# Fitting a nanobody to the helices of an Hpt domain

A glutamate sits amid leucines, isoleucines and prolines on the helical face of our target, an Hpt domain-containing protein from Pseudomonadota. A binder here has to accommodate both that charge and its greasy surroundings. Our candidate is a nanobody of 125 residues.

Target sequence: MNNEVLAPMMLNIKRQEMQDRGGVNWLIDLFISELPNYLKELELAIDINDNEELYLAAHKFKGSCSSLGADDLVATCKQLENLAKEEDLAKAAQIIEEIPKKIELLIAAMKQDKIDHPE

Starting nanobody: QVQLVESGGGSVQAGGSLRLSCAASGRTVSTLSVAWFRQAPGKERENVAVISWFLGFTYYAESVKGRFTISRDNAKNTVYLQMNSLKPEDTAVYYCAAKEKGLLFSFRPDYYDYWGQGTQVTVSS

Computed backbone of the complex, before any changes:
């Protein structure tokens, strides 16, 4: 699996698809605006000790990351899905604590991509 | 060591507004997740709002969404809770709490390392 922070091929494909719908920069902005909610849902599942809620939160976040080519976070979400199935919430919490650094790198890459592809 | 001092509590009529302040010392508030909790008589302490150490992401309990706003002023090293459209159900002692690391939004009181003394908010009908 390719674990890029932001996969340029996926965004190029998405840009072609969205050419008549205002491009992709608004989708990037929407994704960034939803990051607090994605993180909240993951952390709530840990706080209530609920493996199924962790799986669902990770699956939802994975889908959004995948749609924009955030492959490193997709891999992290797959890891969280597996830890939810293994009922290892202690390890899952450790993995979730790594997400802020990954998001910092992703946001920087997304901002650069918007600069490189003005709309 | 982090010290937290709340202020701004008081009595107001339903529909009124108050702004709570949580002045921090010992650490810069931008390196902390800071939360407001409240406790009504006979009830457990509950999370009201959080502003996280990471990018200032915010969380609000459903019962206060749209009415309360958490914010911080790094220059004054202070976190605020603006409470609008107050209801009698908001009557409680409000506590400021902080933690340094780990998860962003920790909703349980036992995850918070530092606590203020509390400030009373009373909303009369």
């Amino acid at each position: 699996m390719n674990n890029e922070v932001l996969a340029p091929m996926m965004l190029n494909i998405k840009r072609q698809e969205m050419q008549d719908r205002g491009g992709v920069n608004w989708l990037i902005d929407l994704f960034i605006s939803e990051l607090p909610n994605y993180l909240k849902e993951l952390e709530l599942a840990i706080d209530i000790n609920d493996n199924e809620e962790l799986y669902l939160a990770a699956h939802k976040f994975k889908g959004s990351c995948s749609s924009l080519g955030a492959d490193d976070l997709v891999a992290t979400c797959k890891q969280l899905e597996n830890l939810a199935k293994e009922e290892d919430l202690a390890k899952a919490a450790q993995i979730i604590e790594e997400i802020p650094k990954k998001i910092e790198l992703l946001i920087a890459a997304m901002k650069q991509d918007k600069i490189d592809h003005p709309e | 060591q982090v010290q937290l001092v709340e202020s701004g509590g008081g009595s107001v009529q339903a529909g009124g507004s108050l702004r709570l302040s949580c002045a921090a010392s010992g650490r810069t508030v931008s390196t902390l997740s800071v939360a407001w909790f409240r406790q009504a008589p006979g009830k457990e302490r509950e999370n009201v709002a959080v502003i996280s150490w990471f990018l200032g992401f915010t969380y609000y309990a459903e019962s206060v969404k749209g009415r309360f706003t958490i914010s911080r002023d790094n220059a004054k090293n202070t976190v605020y809770l603006q409470m609008n459209s107050l209801k009698p159900e908001d009557t409680a002692v409000y506590y400021c709490a902080a933690k340094e690391k780990g998860l962003l939004f920790s909703f349980r009181p036992d995850y918070y390392d530092y606590w203020g003394q509390g400030t009373q908010v009373t909303v009369s009908s």

Every structure and binding verdict here is a computed prediction, with nothing measured. Residues are numbered sequentially along each chain, not by an antibody scheme.

At the start, the nanobody's CDR2 loop lays aromatic rings against the target around Leu35 and Pro100. Its CDR3 loop crosses that glutamate, target Glu43, and continues to target Asp47, making backbone hydrogen bonds with both. Each step applies script-chosen substitutions to the baseline, meaning the best design so far.

## 1. Phe107Ile

Is Phe107Ile an upgrade or a downgrade for binding? A predicted upgrade, and it joins the baseline.

Like the phenylalanine, this CDR3 isoleucine rests against target Leu44 and Asp47 and makes a backbone hydrogen bond to the latter. Next door, binder Ser106 gains a hydrogen bond to the same aspartate, so the smaller side chain may let the loop settle more snugly.

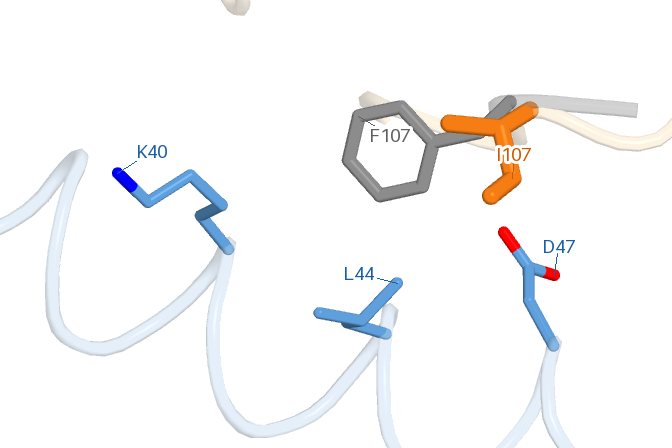
Phe107Ile, with the old side chain gray, the new one orange, and target Lys40, Leu44 and Asp47 blue. Each close-up shows one of several predicted models, with close polar atoms joined by dashes; the text counts only contacts that most of the models share.

## 2. Gly102Leu

Does Gly102Leu give a better, worse or equivalent binder? A far worse one, by prediction.

This CDR3 glycine only grazes target Glu97, yet with leucine the nanobody cannot be placed reliably. The loop may need glycine's small size or its unusual backbone freedom.

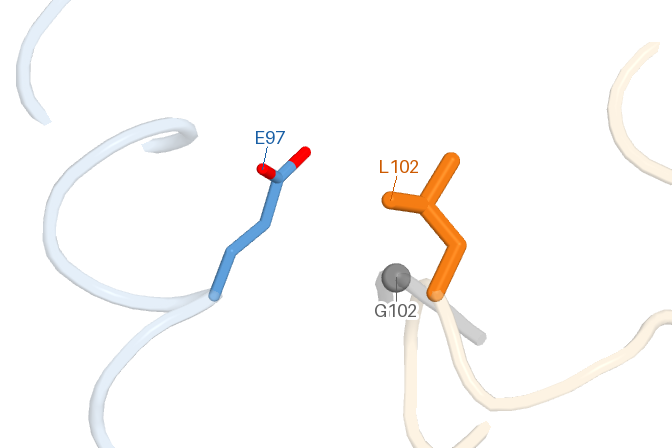
Gly102Leu beside target Glu97.

## 3. Leu104Tyr

With Leu104Tyr in place, is binding predicted to drop? Yes, steeply.

The CDR3 leucine nestles among target Leu39, Glu43 and Pro100, with a backbone hydrogen bond to the glutamate. Tyrosine yields no trustworthy complex, perhaps because its long, rigid ring fits poorly between the helices.

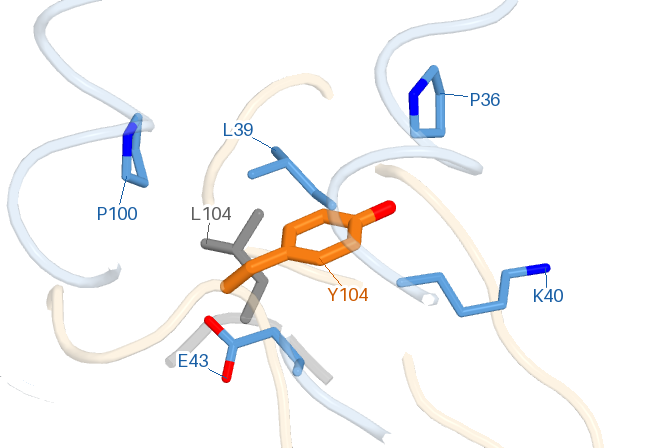
Leu104Tyr among target Leu39, Glu43 and Pro100.

## 4. Gly102Ser

Does binding rise after Gly102Ser? No, it is predicted to fall sharply.

Serine is a modest addition where glycine brushes target Glu97, but the binding arrangement again becomes uncertain. That suggests leucine's bulk and greasiness are not the whole problem.

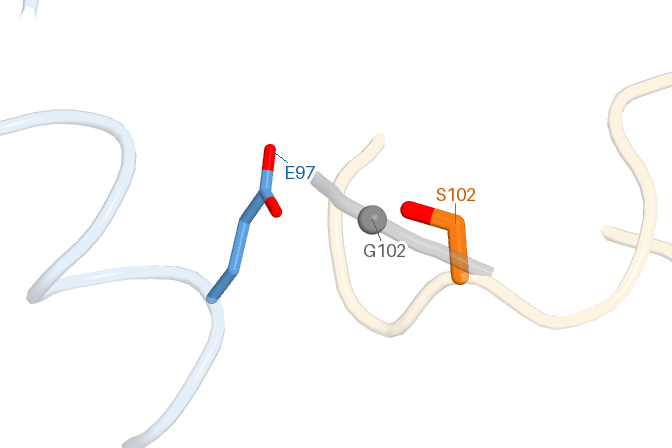
Gly102Ser near target Glu97, with the variant overlaid on the earlier design's pose.

## 5. Gly102Asn

How does Gly102Asn stack up against the baseline? Far behind in predicted binding.

Asparagine makes fuller contact with target Glu97, while over in CDR2, binder Phe57 loses target Leu35. With three different replacements faring badly, a side chain here seems to disturb how the nanobody sits.

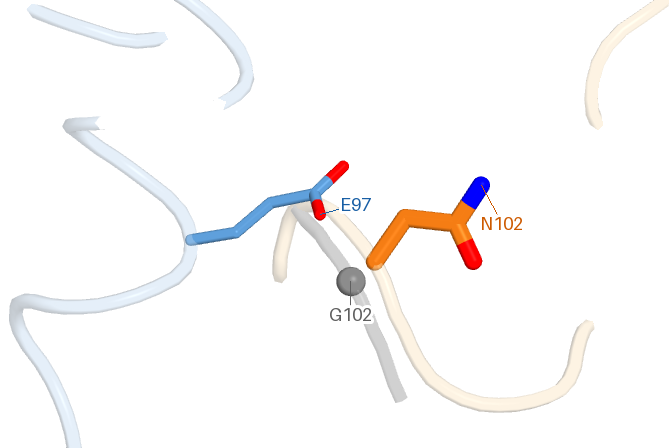
Gly102Asn next to target Glu97.

## 6. Leu104Asp

Does Leu104Asp make the association less stable? Yes, much less stable in the model.

No dependable structure emerges. Aspartate probably strips hydrophobic cover from target Leu39 and Pro100 while bringing negative charge toward target Glu43. Taken with tyrosine, it suggests that both leucine's shape and its oiliness matter.

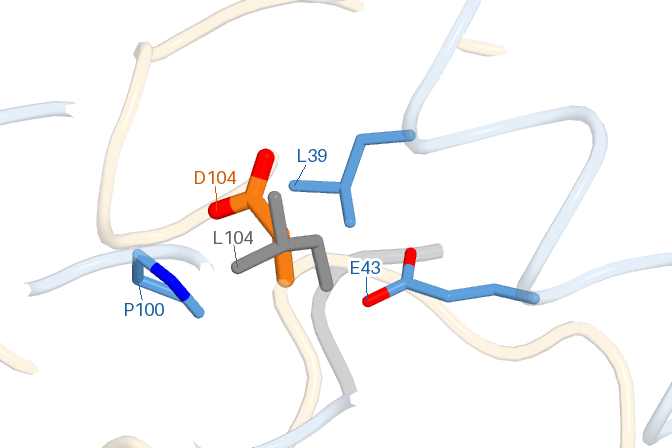
Leu104Asp with target Leu39, Glu43 and Pro100.

## 7. Phe105Tyr, Ser106Pro and Tyr111Thr

Are Phe105Tyr, Ser106Pro and Tyr111Thr together an upgrade or a downgrade? A large predicted downgrade.

In the baseline's CDR3, Phe105 lies against target Leu39 and Lys40, Ser106 hydrogen-bonds to target Asp47, and Tyr111 skims that aspartate. Proline cannot donate serine's hydrogen bond, but with three changes and no reliable structure, the blame stays unassigned.

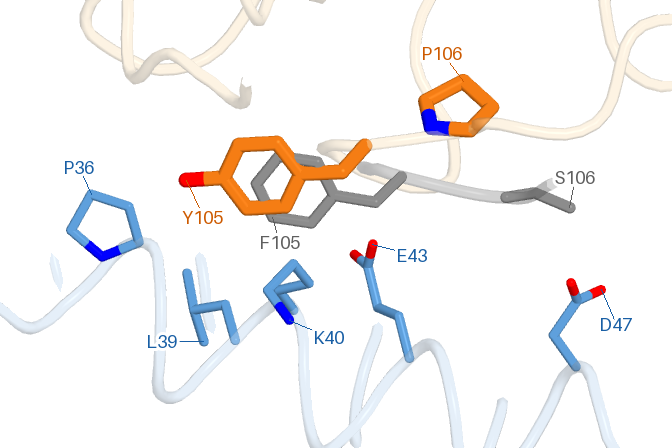
Phe105Tyr and Ser106Pro near target Leu39, Lys40, Glu43 and Asp47.

## 8. Tyr59Phe, Gly102Lys and Leu103Tyr

Is a binder with Tyr59Phe, Gly102Lys and Leu103Tyr better, worse or equivalent? Far worse, the prediction says.

Beforehand, CDR2's Tyr59 leans on target Lys40, and CDR3's Leu103 meets target Glu43, Ile46, Ile96 and Glu97. Afterward, the nanobody's position is unresolved. Losing its Gly102 could be enough, so we learn little about the other two substitutions.

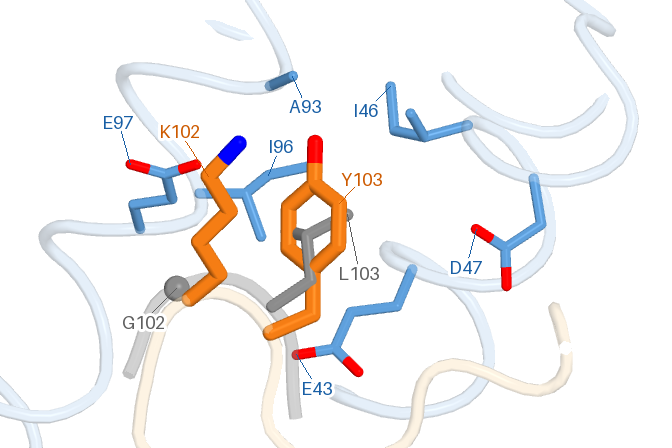
Leu103Tyr and Gly102Lys with target Glu43, Ile46, Ile96 and Glu97.

## 9. Phe57Leu, Ile107Phe and Arg108His

If Phe57Leu, Ile107Phe and Arg108His are introduced, is binding expected to drop? Yes, it is.

Binder Leu57 keeps target Pro36 but no longer reaches Leu35 or Leu39. In CDR3, histidine gives up arginine's contact with target Asp47, and the hydrogen bonds from binder positions 106 and 107 vanish. Reversing step 1 probably contributes, though both loops lose contacts.

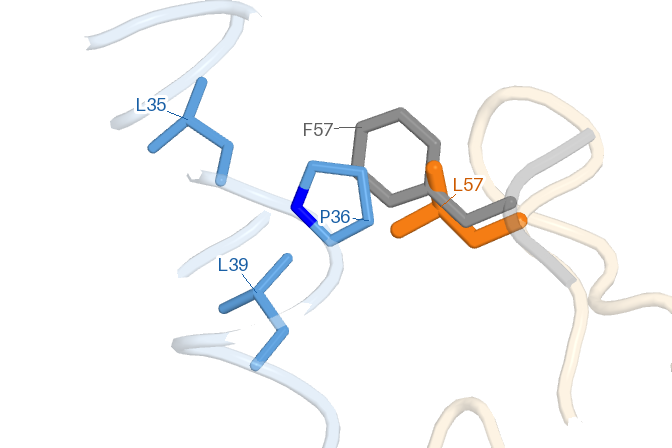
Phe57Leu beside target Leu35, Pro36 and Leu39.

## 10. Arg108Gln

Does Arg108Gln raise binding? No, computed binding falls a long way.

Arginine lies against target Asp47, whereas glutamine hardly reaches it. A long, positive side chain plausibly suits this acidic spot. A potentially repulsive pairing of the nanobody's framework Lys65 with target Lys40 also disappears, without rescuing the variant.

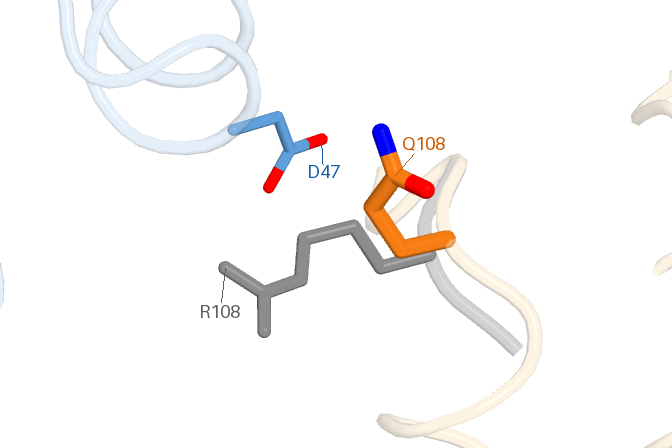
Arg108Gln beside target Asp47.

## 11. Phe105His

Where does Phe105His stand against the baseline on binding? Far behind, as modelled.

Histidine keeps the backbone hydrogen bond to target Glu43 and adds one through its side chain. However, phenylalanine's contacts with target Leu39 and Lys40 go, and binder Phe57 also loses that leucine. The polar gain apparently cannot repay the lost packing.

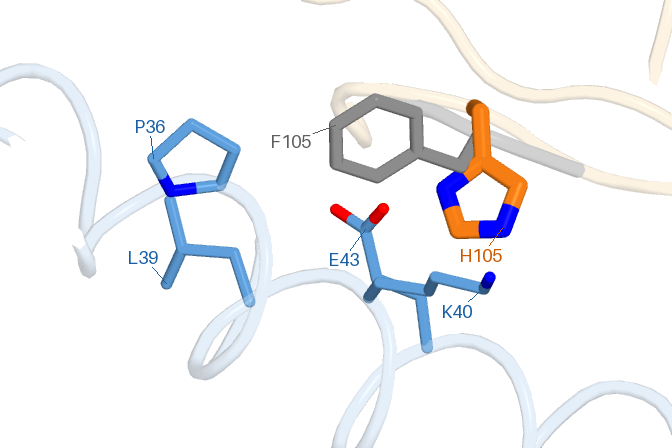
Phe105His with target Pro36, Leu39, Lys40 and Glu43.

## 12. Phe54Tyr, Phe57Ser and Tyr111Phe

Do Phe54Tyr, Phe57Ser and Tyr111Phe destabilize the association? Yes, predicted stability is much lower.

In the baseline's CDR2, Phe54 covers target Pro100, Ile103 and Glu104, while Phe57 covers target Leu35, Pro36 and Leu39. The variant finds no convincing placement. Serine would likely leave the second patch bare, although its effect is not isolated.

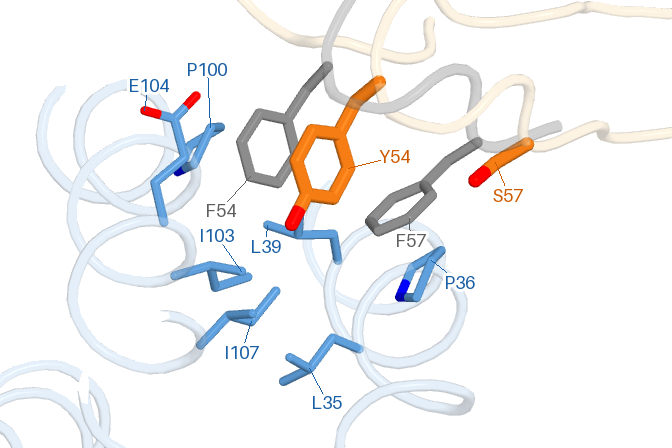
Phe54Tyr and Phe57Ser facing target Leu35, Pro36, Leu39, Pro100, Ile103 and Glu104.

## 13. Phe54Trp

Would Phe54Trp be an upgrade or a downgrade? A downgrade in predicted binding.

Tryptophan keeps phenylalanine's partners, reaches target Leu39 and hydrogen-bonds to target Glu104. Binder Thr58 also gains a backbone hydrogen bond to target Lys40. But binder Phe57 loses target Leu35 and Leu39, suggesting that the larger ring displaces its neighbour.

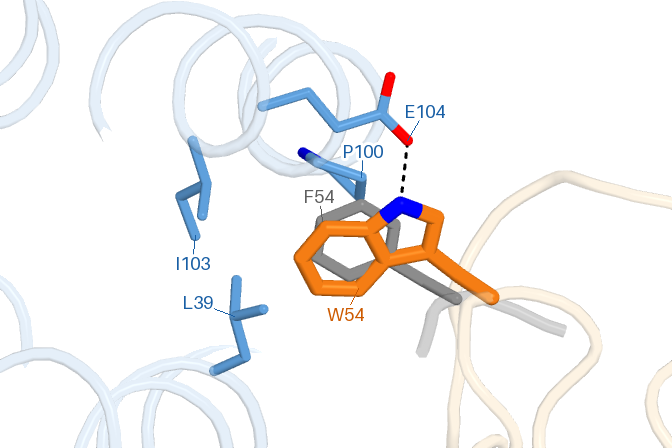
Phe54Trp among target Leu39, Pro100, Ile103 and Glu104.

## 14. Phe54Ile, Phe57Trp and Arg108Gly

Do Phe54Ile, Phe57Trp and Arg108Gly make a better, worse or equivalent binder? A much worse one, by computation.

Binder Ile54 lets go of target Ile103, while Trp57 trades target Leu39 for target Ile103 and Ile107. Target Asp47 loses its contact with binder position 108 and its hydrogen bonds to binder Ser106 and Ile107. That loss echoes step 10, but the three effects cannot be separated.

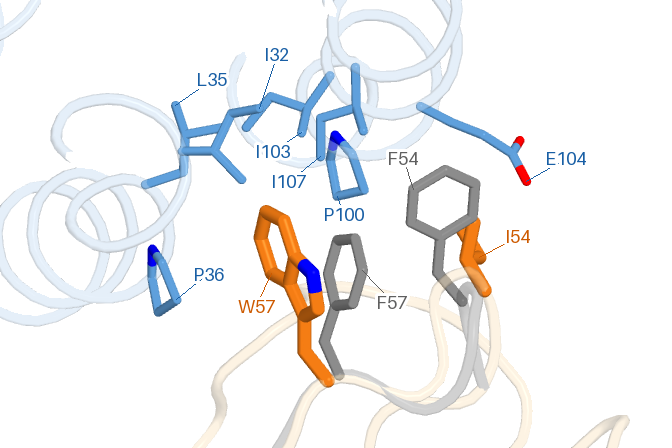
Phe57Trp and Phe54Ile near target Leu35, Pro36, Pro100, Ile103 and Ile107, with the old binder overlaid on the new pose.

## 15. Phe54Ile, Leu103Asn and Arg108Tyr

Given Phe54Ile, Leu103Asn and Arg108Tyr, is binding predicted to drop? Yes, heavily.

The nanobody gives up its ring over target Pro100, its leucine against target Ile46 and Ile96, and its positive side chain at target Asp47. Any of these could matter, and the modelled complex is too uncertain to say which.

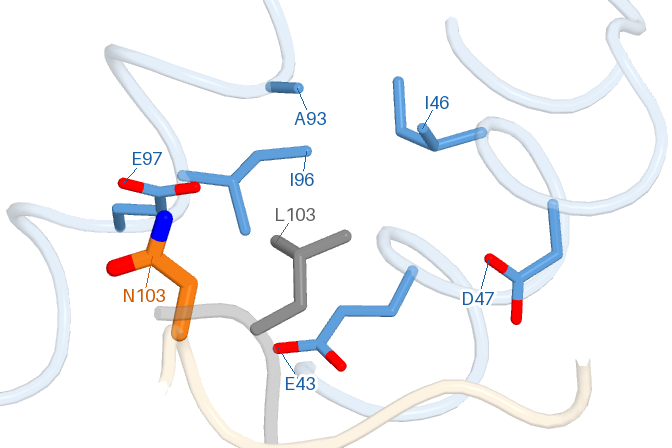
Leu103Asn near target Glu43, Ile46, Ile96 and Glu97, with the variant superimposed on the earlier design's pose.

## 16. Phe54Tyr

Does binding rise with Phe54Tyr alone? No, it is expected to fall.

Tyrosine reaches target Leu39 and hydrogen-bonds with target Pro100 and Glu104. Other contacts appear too, including binder Leu55 with target Pro36 and binder Phe105 with target Leu44. Yet binder Phe57 leaves target Leu35 and Leu39 for Lys40. As with tryptophan, enlarging the ring seems to cost its neighbour too much.

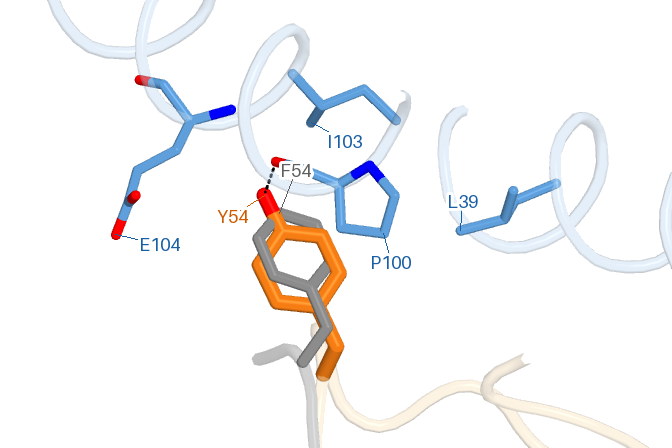
Phe54Tyr with target Leu39, Pro100, Ile103 and Glu104.

## 17. Val34Met, Phe57Trp and Tyr111Arg

How does the combination of Val34Met, Phe57Trp and Tyr111Arg compare with the baseline? It comes out ahead in predicted binding, and all three are kept.

Binder Arg111 forms a salt bridge with target Asp47, which tyrosine only brushed. Binder Trp57 holds target Leu35 and Pro36 and exchanges Leu39 for Ile103, spanning the helices. Target Lys40 gains a backbone hydrogen bond with binder Thr58 and is no longer near binder Lys65. CDR1 position 34 makes no lasting target contact either way. The salt bridge and broader ring are plausible contributors, but neither is tested alone.

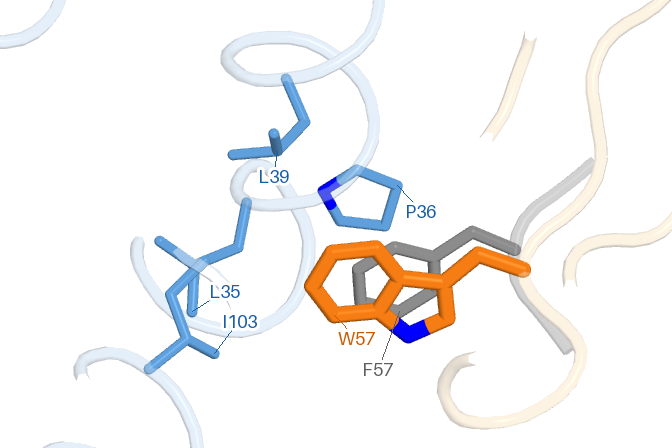
Phe57Trp with target Leu35, Pro36, Leu39 and Ile103.

## What this target wants

The best design carries Phe107Ile from step 1 and Val34Met, Phe57Trp and Tyr111Arg from step 17. It is predicted to bind far better than the starting nanobody.

Final sequence: QVQLVESGGGSVQAGGSLRLSCAASGRTVSTLSMAWFRQAPGKERENVAVISWFLGWTYYAESVKGRFTISRDNAKNTVYLQMNSLKPEDTAVYYCAAKEKGLLFSIRPDRYDYWGQGTQVTVSS

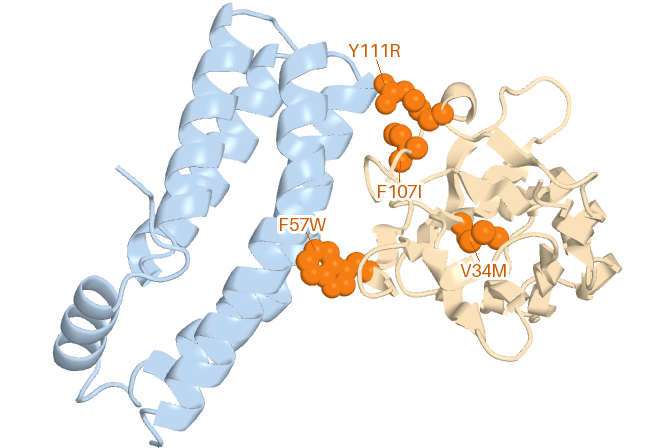
The whole final complex, with the target pale blue, the binder pale orange and side chains that differ from the start as orange spheres.

In CDR2, the predictions favor aromatic cover for the target's hydrophobic patches. Phenylalanine at binder position 54 suits target Pro100 and Ile103 better than tyrosine or tryptophan does. Binder position 57 appears to want a large ring over target Leu35 and Pro36, though that evidence comes from combined substitutions. Binder Trp53 and Tyr59 add contacts with target Pro100 and Lys40, respectively.

In CDR3, they favor glycine at 102, followed by hydrophobic Leu103, Leu104 and Phe105, with the loop's backbone satisfying target Glu43. Around target Asp47, the preferred binder offers hydrogen bonds from Ser106 and the backbone of Ile107, along with arginine at 108 and, less certainly, at 111.

The predictions argue against adding a side chain at binder position 102, putting a bulky ring or an acid at 104, or removing the arginine at 108. They also discourage trading hydrophobic packing for hydrogen bonds: the variants with His105, Trp54 and Tyr54 all gain polar contacts, and all are predicted to bind less well.